# Fitting a helical minibinder to a SnoaL-like enzyme

The site on this target, a predicted SnoaL-like aldol condensation-catalyzing enzyme from Nannocystis, consists mostly of β-strands that mix aliphatic and aromatic side chains with charged residues and exposed backbone groups. A binder has to cover the greasy parts without stranding polar groups away from water.

Target sequence: MTGSERNKAVVRALQEAINRRDFPAVETLLAPSFVQHDPTDNRAAVTRAGFMSRLRFDAEQNPAAQEHVDFLVAEEDFVAVLLHHVGNRPDSSPSGTTDSHVQIFRVTGGRLAEVWGRRGVYCRHS

Starting binder, 65 residues: MKSKAEELYEKAKKNFGKDMKALLSGEIPGLTKQDVIEAIEKQLIKVRDIVKSDGLPELVKELNR

All structures and binding outcomes here are computed, and none has been checked by experiment. Each trial modifies the best design so far and is compared with it.

## Trial 1: I37Y, V60F, R65N

With I37Y, V60F and R65N, predicted binding is unchanged. On helix 2, Tyr37 gives up target Trp116 but reaches Pro39 and Arg118 and hydrogen-bonds to the Val102 backbone. Phe60 on helix 3 meets target Phe71 as valine did, while Asn65 loses the salt bridge to target Glu5. Gains and losses may cancel, and the starting design stays.

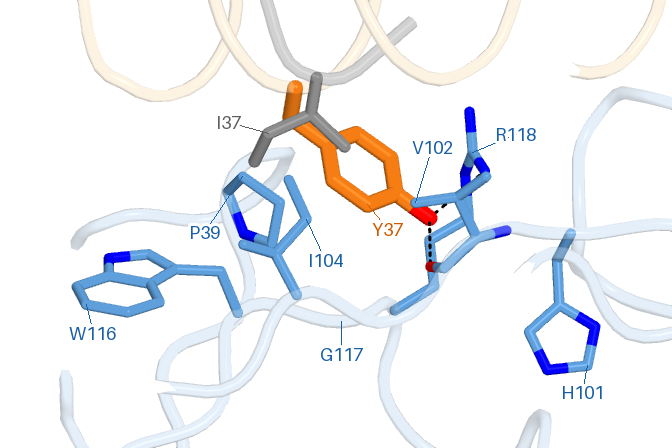
I37Y near target Pro39, Val102 and Trp116, with the old side chain gray, the new one orange and target residues blue. Each close-up shows one of several predicted models, with close polar atoms joined by dashes; the text goes by what most predictions agree on, which may be fewer bonds.

## Trial 2: L23I, I45P, V60S

L23I, I45P and V60S are predicted to impair binding severely. The original residues cover target Trp116, Leu82 with Ser100, and Phe71, respectively, but the variant cannot be placed reliably. Proline lacks the amide hydrogen a helix needs, so disruption of helix 2 is a plausible cause.

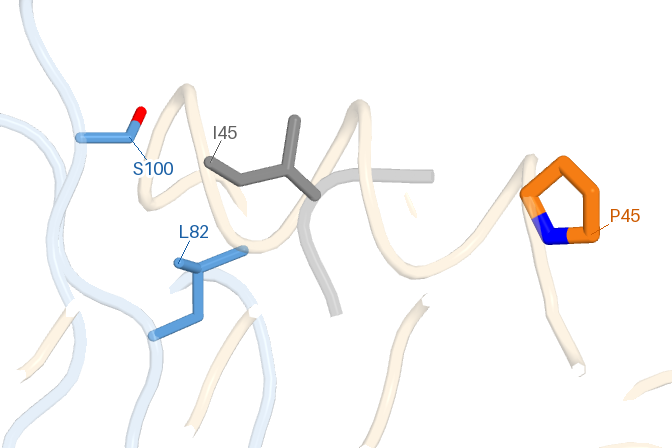
I45P beside target Leu82 and Ser100, with the variant laid onto the earlier pose.

## Trial 3: K13R, E41M, R48P

The predicted effect of K13R, E41M and R48P is strongly negative. Binder Glu41 and Arg48 originally form salt bridges with target Arg118 and Asp70, and Lys13 rests on target Val73. The variant docks differently: Met41 lands around target Phe78, while Arg13 and Pro48 find no stable partner. Lost charge pairing and a helical proline could both contribute.

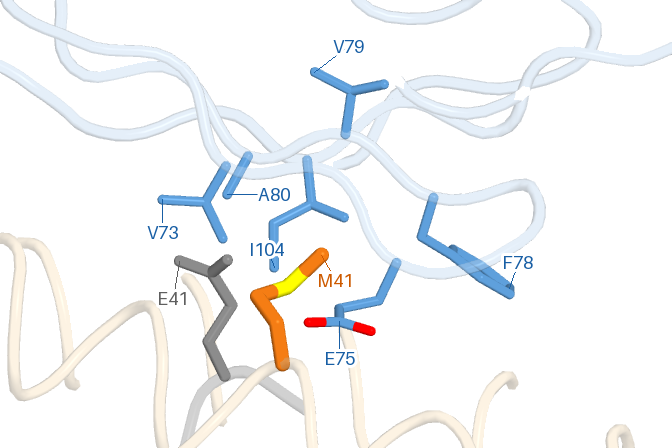
E41M near target Val73, Phe78 and Ala80, with the old binder laid onto the new pose.

## Trial 4: Y9F, F16S, R65K

Y9F, F16S and R65K greatly reduce predicted binding, leaving no dependable docking arrangement. Phe16 on helix 1 normally spans a target patch including Val73, Phe78, Ala80 and Ile104, which a small polar serine is unlikely to cover. Tyr9's hydrogen bond to the target Leu72 backbone is also sacrificed, so serine may not act alone.

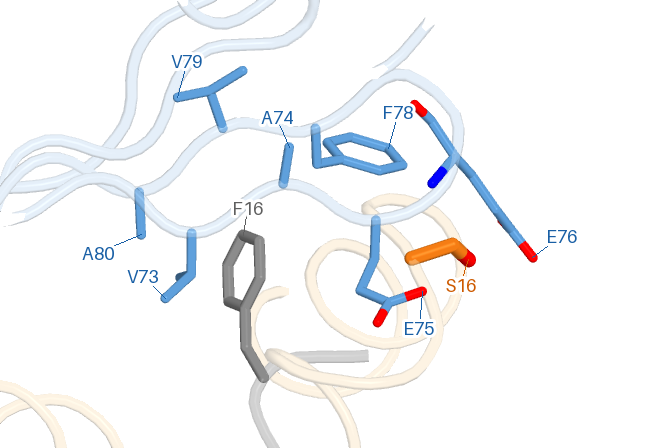
F16S against target Val73, Phe78 and Ala80, with the variant laid onto the earlier pose.

## Trial 5: I37Y

Alone, I37Y leaves predicted binding essentially unchanged. Tyrosine again trades target Trp116 for wider contact and a hydrogen bond to the Val102 backbone, while binder Asn64 loses its bond to target Leu72. Touching more residues brings no evident advantage, and Ile37 stays.

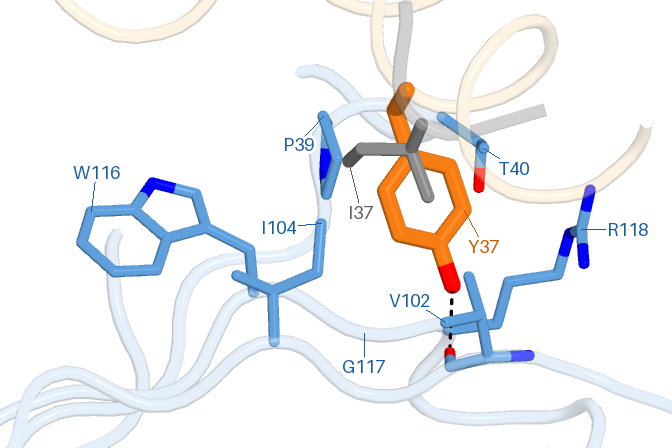
I37Y among target Pro39, Thr40, Val102 and Arg118.

## Trial 6: K13E, F16V, E41M

Predicted binding is sharply reduced by K13E, F16V and E41M, and no trustworthy complex emerges. Valine shrinks the broad hydrophobic contact at binder position 16, methionine cannot form a salt bridge with target Arg118, and Glu13 reverses a charge beside target Val73. Their shares cannot be separated.

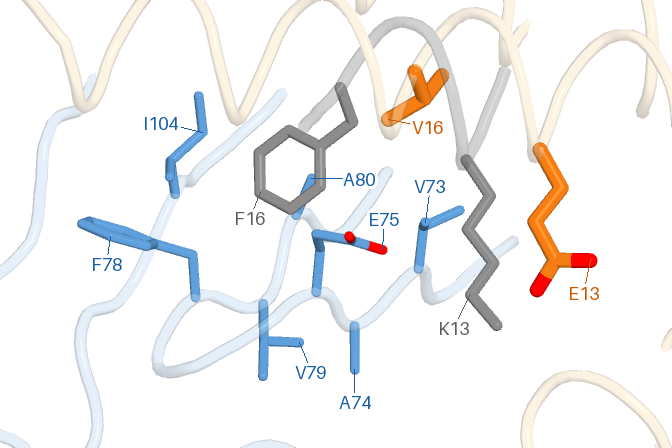
F16V and K13E near target Val73, Glu75 and Phe78.

## Trial 7: I37R

I37R has a large negative predicted effect. Isoleucine sits against target Ile104, Trp116 and Gly117, whereas arginine ends up by Phe71 and Val73 in a different binding mode. Since tyrosine is tolerated here, burying a charge is a likelier problem than size alone.

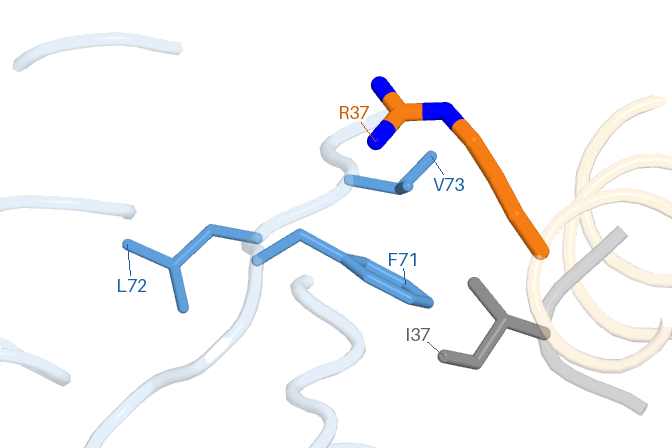
I37R by target Phe71, Leu72 and Val73, with the old binder laid onto the new pose.

## Trial 8: M20Y, I40M, E41Y

Together, M20Y, I40M and E41Y are predicted to impair binding badly, and the binder's placement becomes uncertain. Flexible Met20 originally fits among target Phe78, Ile104 and Trp116, with binder Ile40 also touching Ile104. Two rigid tyrosines may crowd the interface, and Tyr41 removes the charge that pairs with target Arg118.

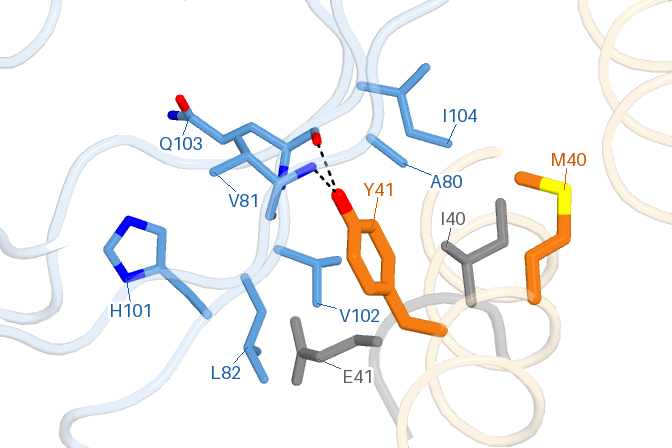
E41Y and I40M near target His101, Val102 and Ile104.

## Trial 9: Y9I, N15D, K33F

Y9I, N15D and K33F improve predicted binding. On helix 2, Lys33's contact with target Asp41 gives way to Phe33 against target Pro39 and Trp116, both good partners for an aromatic ring. Ile9 loses tyrosine's hydrogen bond and only grazes target Phe71, and position 15 remains off the interface. Phe33 is the likeliest contributor, though it is not isolated here. All three changes carry forward.

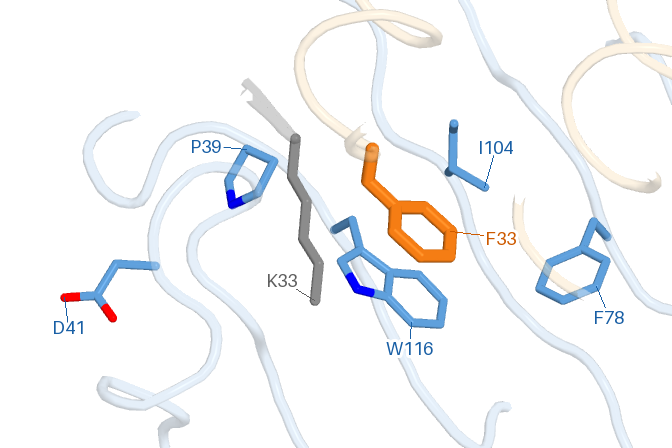
K33F near target Pro39, Asp41 and Trp116.

## Trial 10: F16V, V36F, N64Y

The predicted effect of F16V, V36F and N64Y is negative. Val16 retains only target Phe78 from phenylalanine's broad patch, and Phe36 touches target Ile104 as valine did. Tyr64 loses asparagine's hydrogen bonds to the target backbone at Asp70 and Leu72. A new salt bridge from binder Lys21 to target Glu76 apparently cannot compensate.

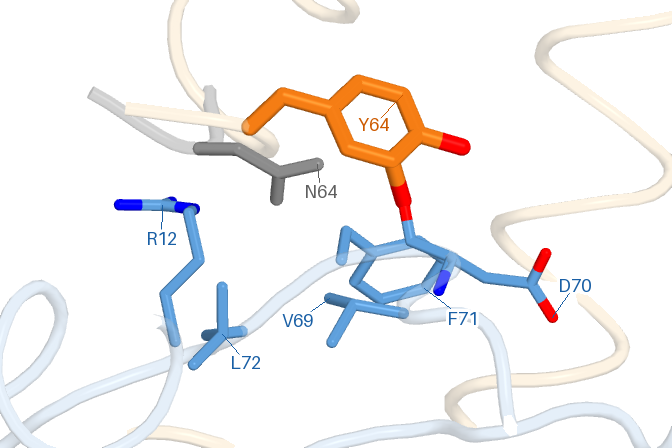
N64Y beside target Arg12, Asp70, Phe71 and Leu72.

## Trial 11: F33L

F33L is predicted to impair binding. Leucine still touches target Pro39 and Trp116, but neighboring binder Gln34 loses its packing and backbone hydrogen bond with Pro39. This single change suggests that a broad, flat ring suits the spot better than an aliphatic side chain.

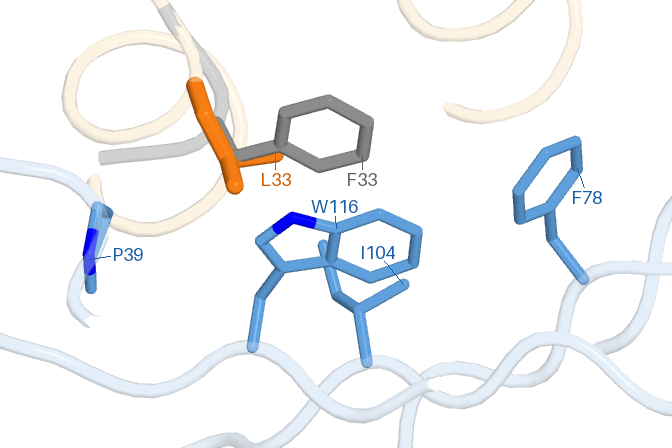
F33L next to target Pro39 and Trp116.

## Trial 12: N64P

Predicted binding is about the same with N64P. Proline abandons target Asp70, Phe71 and Leu72, and binder Glu41 also loses its links to target His101, Val102 and Arg118. The contacts do not explain why this costs so little. Asn64 is retained.

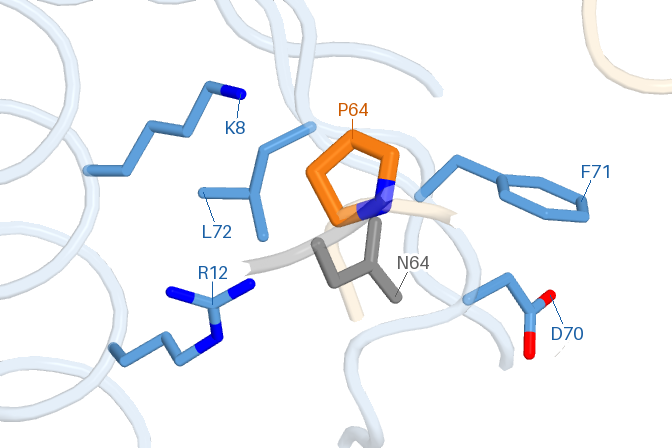
N64P near target Asp70, Phe71 and Leu72.

## Trial 13: I9R, E41D, R48V

I9R, E41D and R48V reduce predicted binding drastically, with no reliable bound structure. Valine cannot replace Arg48's salt bridge to target Asp70 or its hydrogen bond to Ser100. The shorter Asp41 may struggle to reach target Arg118, and Arg9 brings charge near target Phe71. Any of these could matter.

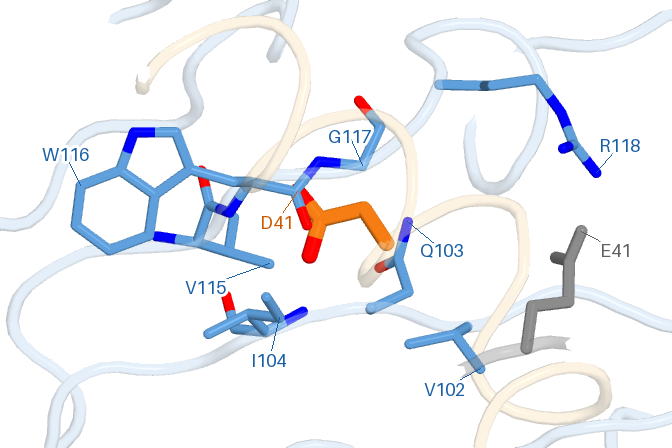
E41D near target Val102 and Arg118, with the variant laid onto the earlier pose.

## Trial 14: D15N, F33W, I40M

For D15N, F33W and I40M, the predicted effect is positive. Trp33 keeps target Pro39 and Trp116 and adds His37, consistent with a preference for a large ring. Met40 keeps target Val102 but leaves Val73 and Ala80, while the restored Asn15 has no lasting contact. The three are adopted together, so the credit remains shared.

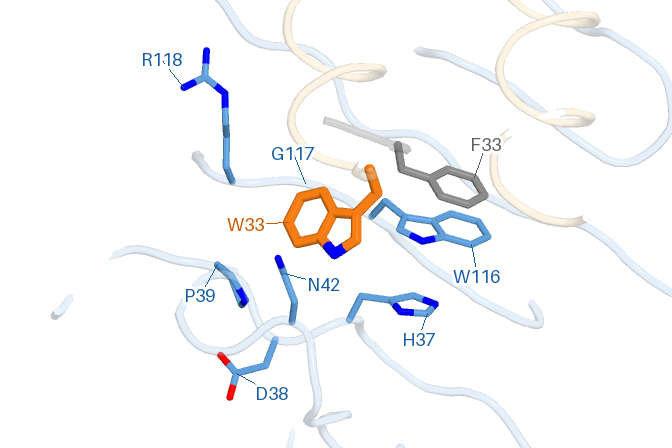
F33W among target His37, Pro39 and Trp116.

## Trial 15: W33F, I37V, L44F

W33F, I37V and L44F are predicted to impair binding heavily. Phe33 holds only target Trp116, losing His37 and Pro39. Val37 shifts from target Val102 and Gln103 toward Gly117 and Arg118, while Phe44 adds target Ala80 and Val102. Shrinking two side chains one helical turn apart may loosen this end of the interface.

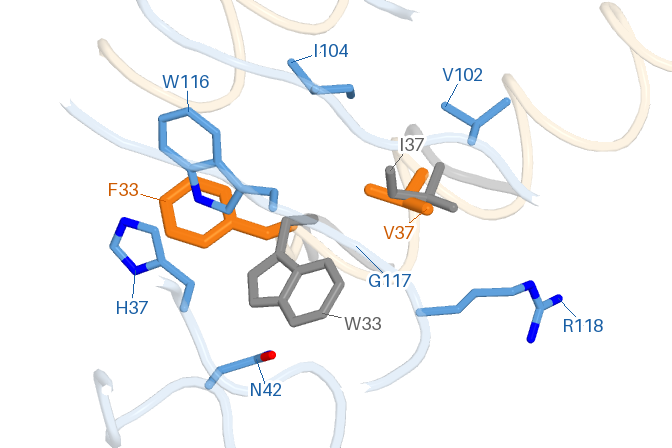
I37V and W33F near target His37, Ile104 and Trp116.

## Trial 16: V51I

Predicted binding is improved by V51I. Valine on helix 2 makes no consistent target contact, whereas isoleucine just brushes Phe71. Meanwhile, binder Ile45 loses target Leu82. The extra carbon may fill space at the rim, but such light contact explains little. Ile51 carries forward.

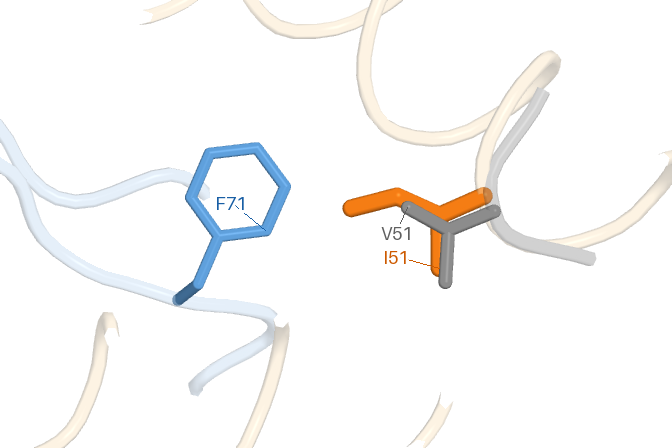
V51I beside target Phe71.

## Trial 17: L23Y, E38D, L44F

L23Y, E38D and L44F have a neutral predicted effect. Tyr23 leans more fully on target Trp116, and Phe44 again adds target Ala80 and Val102. Asp38 gains a salt bridge to target Arg118 as binder Glu41 loses its own, so that charge simply switches partners. These changes are not kept.

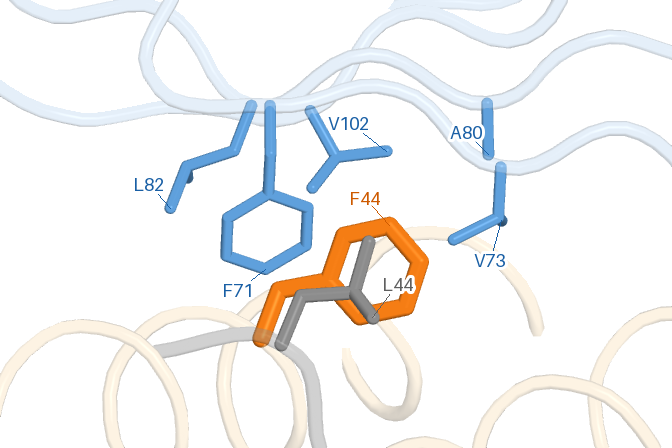
L44F against target Phe71, Val73, Ala80, Leu82 and Val102.

## What this target wants from a binder

The best design overall comes from trial 16 and differs from the start by Y9I, K33W, I40M and V51I. Its predicted binding is greatly improved, and its interface is modelled with confidence.

Final sequence: MKSKAEELIEKAKKNFGKDMKALLSGEIPGLTWQDVIEAMEKQLIKVRDIIKSDGLPELVKELNR

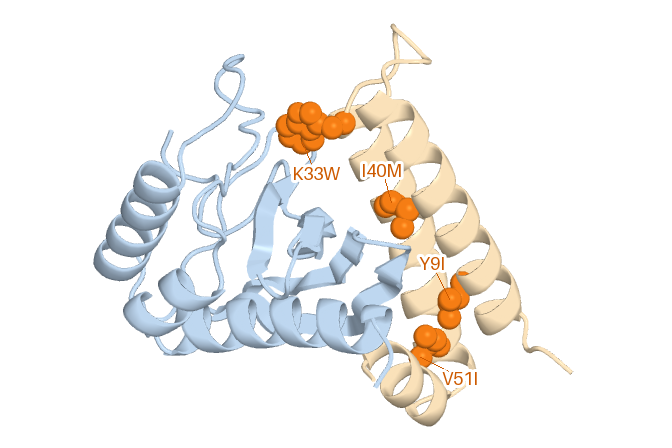
The final complex, with the target pale blue, the binder pale orange and side chains that differ from the start as orange spheres.

The predictions favor a hydrophobic face built from binder Phe16 and Met20 around target Phe78 and Ile104, with binder Leu44, Val47 and, lightly, Ile51 at target Phe71. Binder position 33 does best with a large aromatic against target Pro39 and Trp116. Position 37 accepts isoleucine or tyrosine, but not arginine.

Around this face, the favored design pairs binder Glu41 with target Arg118 and binder Arg48 with target Asp70. Replacing either always scores poorly in the predictions, though only alongside other changes, and the Glu41 salt bridge itself can lapse without evident cost. Binder positions 64 and 65 appear more forgiving. The predictions argue against prolines within helix 2, small residues at position 16, and assuming that extra contacts alone make a better interface.